Designing a minibinder against a bacterial DUF2267 protein

The target is a bacterial protein containing a DUF2267 domain, and the sequence used here may be just one domain of it. The binding site is a mostly helical surface with loops alongside, where small hydrophobic side chains lie among charged and polar ones.

Target sequence: MANIREEQGEAGERRGATPSLKEQRSESHAASTYAVFLKDLEANAGVVRDLAEKATQSVLCLLEQRLMDTEAKHLEAQLPRKVTDMLKRCPRHEGKVARKYKLEQFLAVVAEELDTTPNEAERLARAVFTTVRNHISEGEADDVMGQLPADLRSLWVPEA

The starting binder has 63 residues: QRPIDRETLERFQRTALRLIREFGVESPESIRDFAGFLFEQRQADHGPDALERFLAAVAAAAQ

The two are predicted to dock like this:
């Protein structure tokens, strides 16, 4: 990521309505990493962009409720900024203890939010998790797995 | 946040009941826990009356 470069500052760039070159490059990088993430998910799940975005938000909101706050922050640090932006609207659990819910509740929420069946919700959740694992470090993926109960862990690990 | 309109809430209730049945959730306490979790995830300020009305409607229809 060390490719944010200081460009020559020009006096014209000090106008409040026009973003600086640094800001333009930051937005371009955020848009590019998001596009790669979603394109991978579209391919993994065989879905169009709108459903890929909804599935990402639904699945990751639930995942983060199951993680301790420190782990959720570590995970978000490795995801595209626009993905973490969509997670700002997620329900927050009370206190610092991970929210407990069962696999059936997880799948029911995803199915309801995506207007689909539990079987399709499971398929989409696995595709989101595969995409996330491909975009974070192996160490972070192991840390997430270590916080998941066995039933949810089955969605996180690759299928044989 | 705005209260959910009645049509949207009724559609959500039907979906919750379908999922309760598909997952075989049978005890009144489990139905309430399941439906409450679904309701919580909608990310809107419904107030305590909306949640209790939703839970009561789901429980009655599930019987």
């Amino acid at each position: 990521m060390a490719n944010i470069r200081e460009e020559q500052g020009e006096a014209g760039e000090r106008r409040g309505a026009t973003p600086s070159l640094k800001e333009q490059r930051s937005e371009s990088h955020a848009a590019s990493t998001y596009a790669v993430f979603l394109k991978d998910l579209e391919a993994n799940a065989g879905v169009v962009r709108d459903l890929a975005e909804k599935a990402t938000q639904s699945v990751l909101c639930l995942l983060e409720q199951r993680l301790m706050d420190t782990e959720a922050k570590h995970l978000e640090a490795q995801l595209p900024r626009k993905v973490t932006d969509m997670l700002k609207r997620c329900p927050r659990h009370e206190g610092k203890v991970a929210r407990k819910y069962k696999l059936e509740q997880f799948l029911a929420v995803v199915a309801e939010e995506l207007d689909t069946t539990p079987n399709e919700a499971e398929r989409l959740a696995r595709a989101v998790f595969t995409t996330v694992r491909n975009h974070i470090s192996e160490g972070e993926a192991d840390d997430v797995m270590g916080q998941l109960p066995a039933d949810l862990r089955s969605l996180w690990v690759p299928e044989a | 946040q705005r209260p959910i309109d009645r049509e949207t809430l009724e559609r959500f209730q039907r979906t919750a009941l379908r999922l309760i049945r598909e997952f075989g959730v049978e005890s009144p306490e489990s139905i309430r826990d399941f439906a409450g979790f679904l309701f919580e995830q909608r990310q809107a300020d419904h107030g305590p009356d909306a949640l209790e009305r939703f839970l009561a409607a789901v429980a009655a229809a599930a019987q």

The binder's first helix runs past the target's Ala108, Glu112 and Pro118, while its second covers Gln105 and Val109 and reaches toward Gln65 and Arg99. Each design makes one substitution in the best design so far, initially this starting sequence. All the structures and effects on binding described here are computer predictions, not laboratory measurements.

With isoleucine in place of the binder's Leu19, the target is predicted to be engaged less well than by the starting design. Leucine, on the first helix, rests against the target's Ala108 and Pro118. Isoleucine keeps Ala108 and meets Ala111 and Glu112, but gives up Pro118. The two side chains are the same size, so shape probably matters: isoleucine branches closer to the backbone.

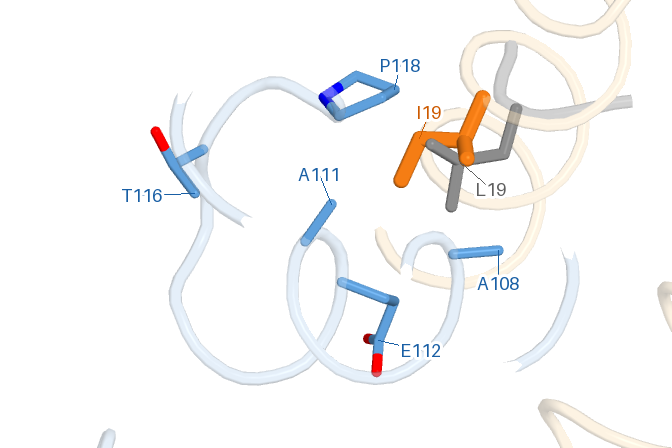
Isoleucine (orange) in place of Leu19 (gray), with the target's Ala108, Ala111, Glu112 and Pro118 in blue. Each close-up shows one of several predicted models, with close polar atoms joined by dashes; the discussion ignores those that don't recur across predictions.

Against the starting design, the variant with proline in place of Leu19 loses heavily on predicted affinity. It cannot be placed reliably on the target, so its contacts are unknown. Proline lacks leucine's reach and cannot donate a backbone hydrogen bond, so it may disturb the helix as well as the contact with the target's Ala108 and Pro118.

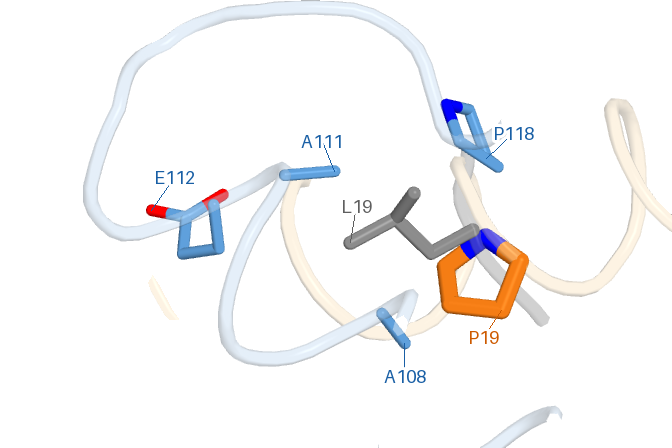
Proline in place of Leu19, near the target's Ala108 and Pro118.

The form with tyrosine in place of the binder's Phe23 is predicted to perform far worse than the starting design. Phenylalanine, also on the first helix, lies against the target's Glu104, Ala108 and Pro118, whereas the variant finds no dependable position. Tyrosine adds only a hydroxyl group, which suggests this spot has little room for extra length or polarity.

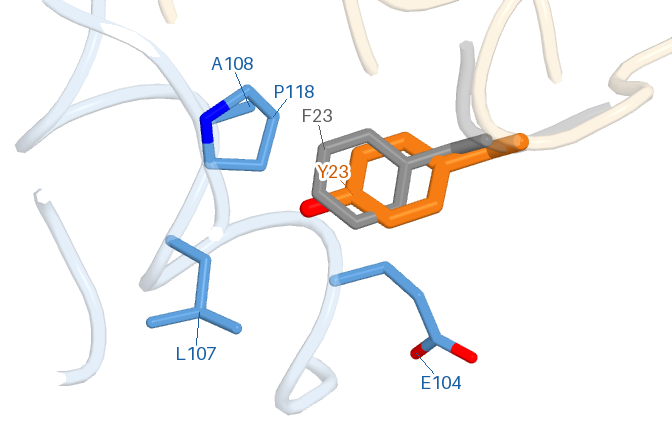
Tyrosine in place of Phe23, laid onto the earlier design's pose, with the target's Glu104, Leu107, Ala108 and Pro118.

With isoleucine in place of the binder's Glu40, predicted binding is weaker than for the starting design. This glutamate on the second helix forms a salt bridge with the target's Arg99. Isoleucine has no charge to offer and only grazes the target's Pro91, Lys96 and Val97, apparently a poor exchange.

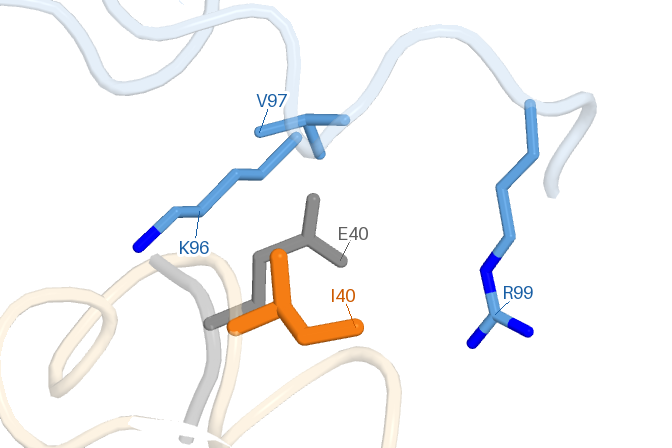
Isoleucine in place of Glu40, with the target's Lys96, Val97 and Arg99.

Against the starting design, the variant with leucine in place of the binder's Phe37 loses by a wide margin on computed affinity. The phenylalanine ring projects from the second helix into a cluster of the target's Leu62, Arg99, Tyr101, Gln105 and Val109. With leucine, no trustworthy complex emerges. It is still hydrophobic, but probably cannot span these neighbors as a broad, flat ring does.

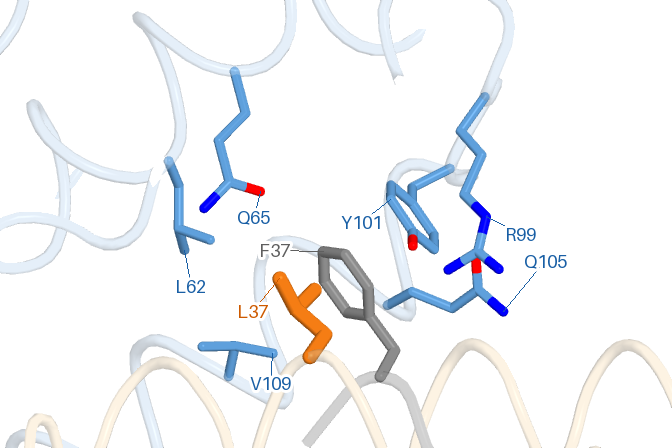
Leucine in place of Phe37, among the target's Leu62, Arg99, Tyr101, Gln105 and Val109.

The form with alanine in place of the binder's Leu19 is expected to perform far worse than the starting design. Its position on the target is uncertain. Alanine suits a helix well, so the likelier problem is that a lone methyl group cannot cover the target's Ala108 and Pro118 as leucine does.

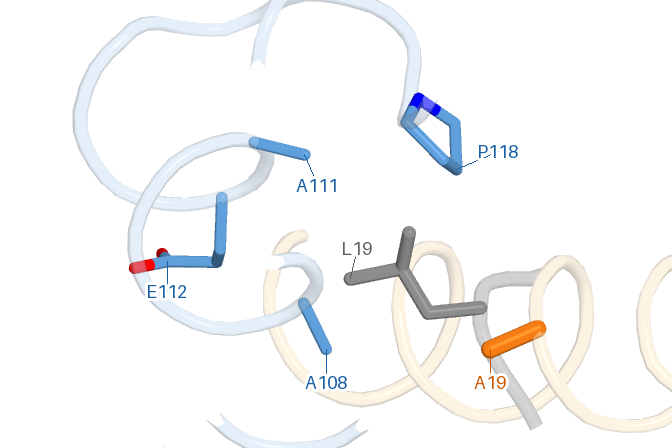
Alanine in place of Leu19, laid onto the earlier design's pose, near the target's Ala108 and Pro118.

With serine in place of the binder's Phe37, the target is predicted to be engaged far less well than by the starting design. No reliable arrangement is found. A small polar side chain would leave the space by the target's Leu62, Tyr101 and Val109 largely empty, and together with the leucine result, this points to a need for the ring's bulk.

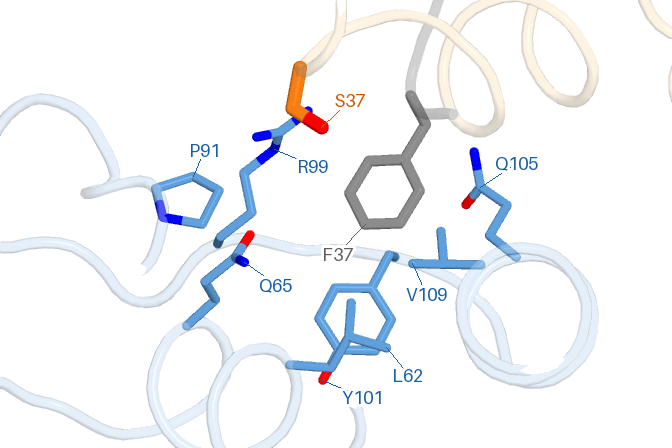
Serine in place of Phe37, laid onto the earlier design's pose, with the target's Leu62, Tyr101, Gln105 and Val109.

Against the starting design, the variant with leucine in place of the binder's Gln41 loses badly on predicted affinity. Glutamine, on the second helix, hydrogen-bonds to the target's Gln65 while leaning on Val109. The variant has no well-defined placement. Leucine might suit the valine, but it cannot make the hydrogen bond and could leave Gln65 covered without a partner.

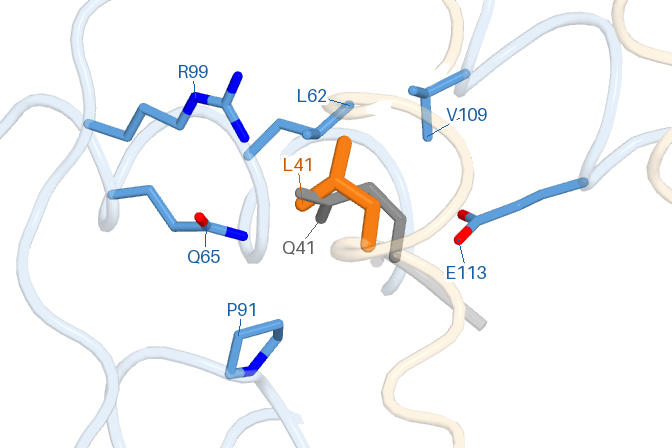
Leucine in place of Gln41, near the target's Gln65 and Val109.

The form with tyrosine in place of the binder's Phe34 performs far worse than the starting design in the prediction. The original ring, on the second helix, sits against the target's Glu104, Gln105 and Ala108. The variant's contacts cannot be read with confidence, but a ring lengthened by a hydroxyl may be too much for a position so close to the target's helix.

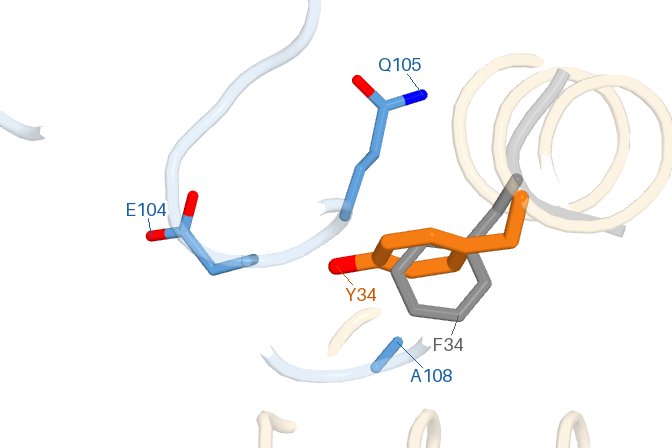
Tyrosine in place of Phe34, beside the target's Glu104, Gln105 and Ala108.

With glutamine in place of the binder's Glu40, the modelled binding is much weaker than for the starting design. No convincing complex appears. Glutamine has nearly the shape of glutamate without its negative charge, which suggests that the charge is what counts opposite the target's Arg99.

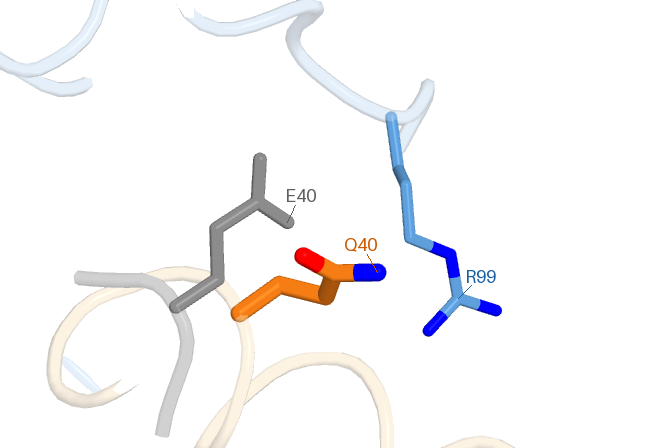
Glutamine in place of Glu40, near the target's Arg99.

Against the starting design, the variant with valine in place of the binder's Phe34 wins on predicted affinity. Valine keeps the contact with the target's Glu104 and lets go of Gln105 and Ala108. Elsewhere, the binder's Leu19 trades the target's Ala108 for Ala111, and its Leu38 gains Glu112. A smaller side chain may let the helices settle more comfortably, which would also fit the result with tyrosine. This becomes the best design so far, and Val34 is carried forward.

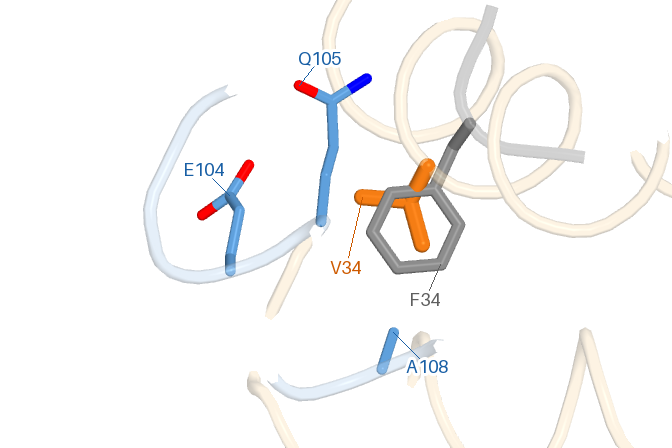
Valine in place of Phe34, beside the target's Glu104, Gln105 and Ala108.

The form with methionine in place of the binder's Glu40 is predicted to perform far worse than the best design so far. The salt bridge to the target's Arg99 disappears, and methionine finds no lasting contact of its own. The binder's Gln43, in the adjoining loop, also loses the target's Pro91, hinting that the charge pair helps hold this end of the interface.

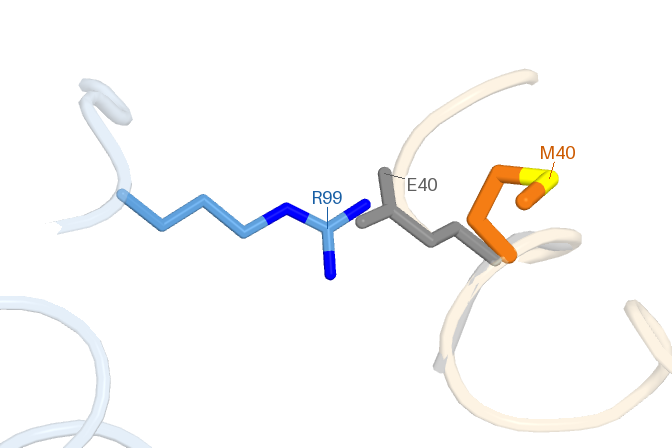
Methionine in place of Glu40, near the target's Arg99.

With leucine in place of the binder's Phe37, now alongside Val34, predicted binding falls far below that of the best design so far. The ring had been touching the target's Leu62, Tyr101, Gln105 and Val109, and without it the binder again has no reliable position. Shrinking the side chain at 34 does not seem to relax the requirement at 37.

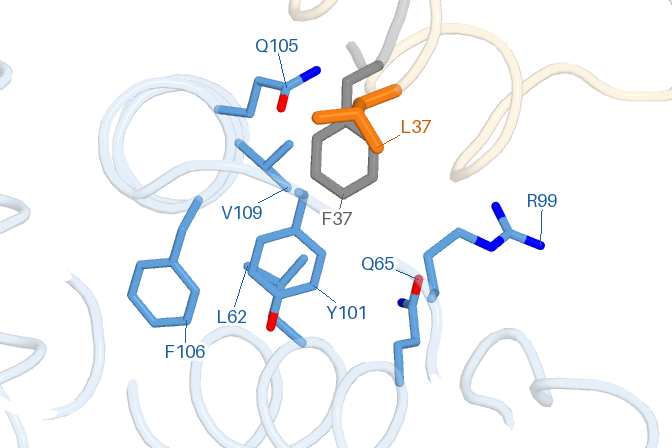
Leucine in place of Phe37, laid onto the earlier design's pose, with the target's Leu62, Tyr101, Gln105 and Val109.

Against the best design so far, the variant with arginine in place of the binder's Leu19 loses on computed affinity. Here leucine touches the target's Ala111, Glu112 and Pro118. Arginine keeps Ala111, hydrogen-bonds to the backbone of Ala111 and Thr116, and forms a salt bridge with Glu112, but leaves Pro118. The binder's Arg18 also pairs with Glu112 and its Phe23 gains Ala111, while its Phe12 and Gln43 lose Glu112 and Pro91 respectively. The new polar bonds must compete with water and perhaps cannot repay the lost packing.

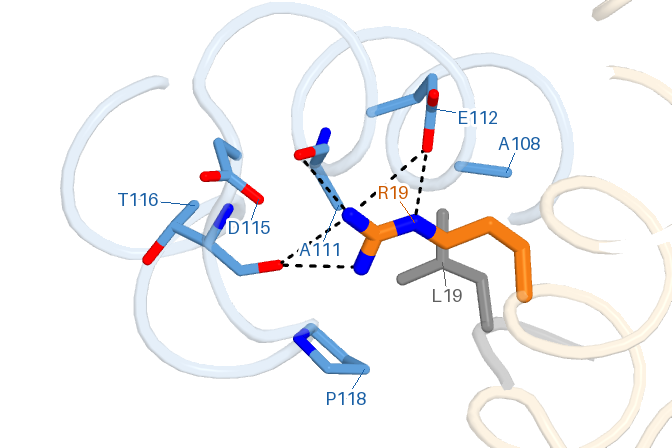
Arginine in place of Leu19, with the target's Ala111, Glu112, Thr116 and Pro118.

The form with isoleucine in place of the binder's Glu22 is expected to perform far worse than the best design so far. Glutamate, on the first helix, rests against the target's Pro118, and the variant cannot be positioned with confidence. That contact does not explain so large a drop, although isoleucine's branching or the lost charge could contribute.

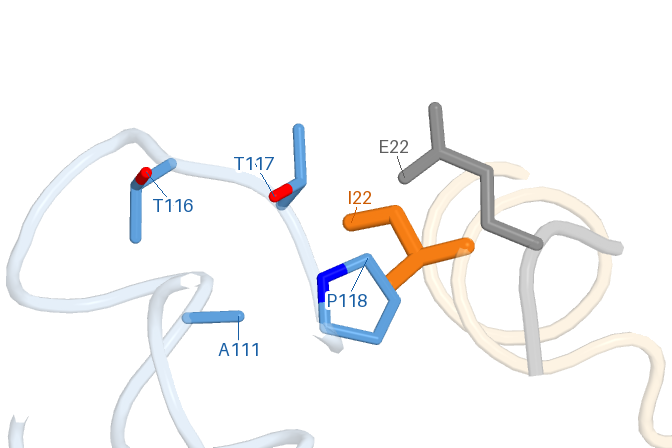
Isoleucine in place of Glu22, near the target's Thr117 and Pro118.

With leucine in place of the binder's Phe23, the target is predicted to be engaged better than by the best design so far. In that design the ring touches the target's Leu107, Ala108 and Pro118. Leucine keeps them all, and the binder's Leu19 regains Ala108. A more compact hydrophobic side chain probably fits this patch more closely, consistent with the poor showing of the larger tyrosine. Leu23 is carried forward with Val34 in the new best design so far.

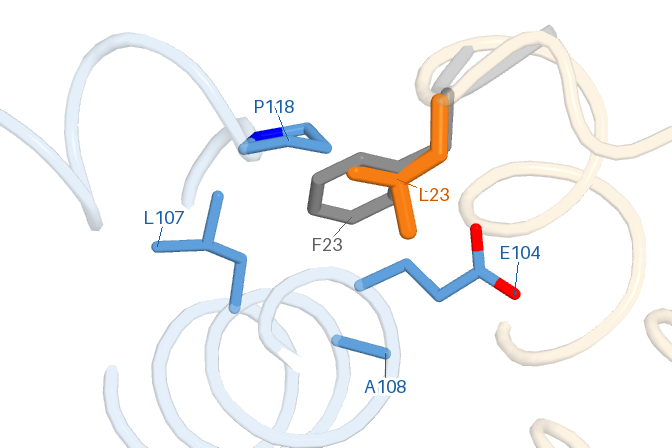
Leucine in place of Phe23, with the target's Leu107, Ala108 and Pro118.

Against the best design so far, the variant with glutamate in place of the binder's Arg42 roughly ties on predicted affinity. This second-helix arginine formed a salt bridge with the target's Glu112 at the start, but now only brushes it. Glutamate puts a like charge near Glu112, and the binder's Leu19 loses the target's Ala111, yet the overall effect is negligible, perhaps because water screens the repulsion. The substitution is not kept.

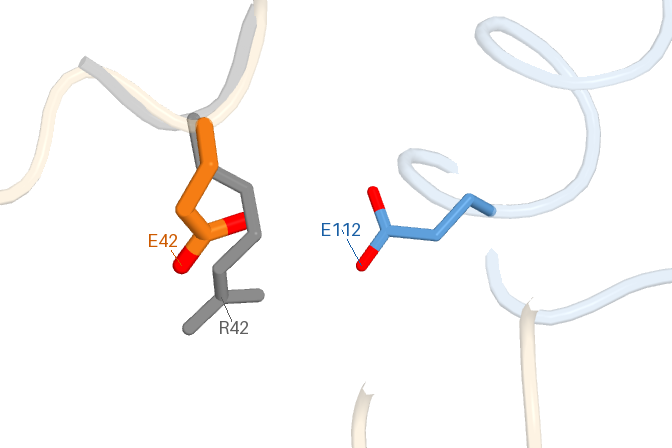
Glutamate in place of Arg42, near the target's Glu112.

The form with lysine in place of the binder's Glu40 is predicted to perform worse than the best design so far. Reversing the charge removes the salt bridge with the target's Arg99, and lysine only skims Lys96 and Val97. The binder's Phe37 also loses touch with Arg99. Every replacement for Glu40 drops the negative charge, the likely common cause, though the contacts do not explain why lysine and isoleucine cost less than glutamine and methionine.

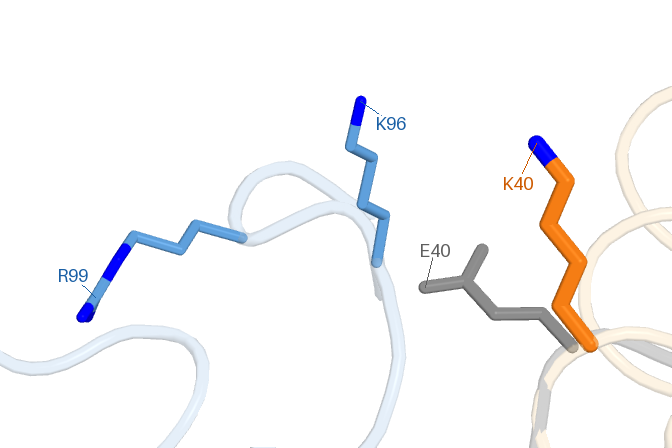
Lysine in place of Glu40, near the target's Lys96 and Arg99.

The best design overall has valine in place of Phe34 and leucine in place of Phe23. It is predicted to bind far better than the starting design, and its interface is modelled with confidence. In this complex the binder's Val25 also touches the target's Glu104, and its Asp33 makes a backbone hydrogen bond to Gln105.

Final sequence: QRPIDRETLERFQRTALRLIRELGVESPESIRDVAGFLFEQRQADHGPDALERFLAAVAAAAQ

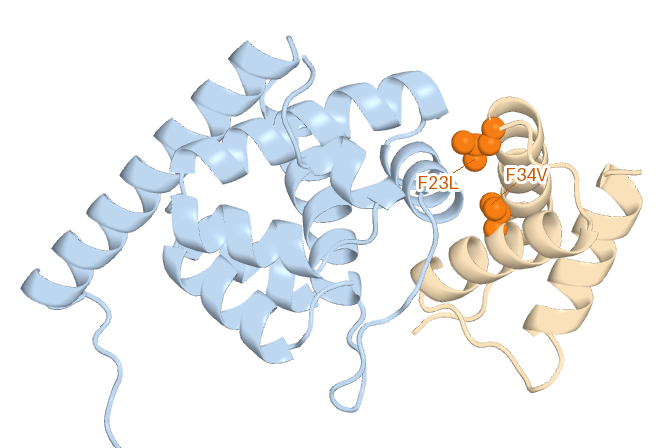
The whole final complex, with the target in pale blue, the binder in pale orange and the substituted Leu23 and Val34 side chains as orange spheres.

The predictions favor a binder anchored by its second helix. That means a phenylalanine ring at 37 among the target's Leu62, Tyr101, Gln105 and Val109, a negative charge at 40 facing Arg99, and glutamine at 41 to hydrogen-bond with Gln65. Along the target's Glu104 to Pro118, they favor modest hydrophobic side chains: leucine at binder positions 19 and 23, and valine at 34. Glu22 is best retained, while position 42 accepts either arginine or glutamate. The changes they disfavor are tyrosine at 23 or 34, a smaller side chain at 37, a neutral or positive one at 40, leucine at 41, isoleucine at 22, and a shorter, differently branched or positively charged replacement for Leu19.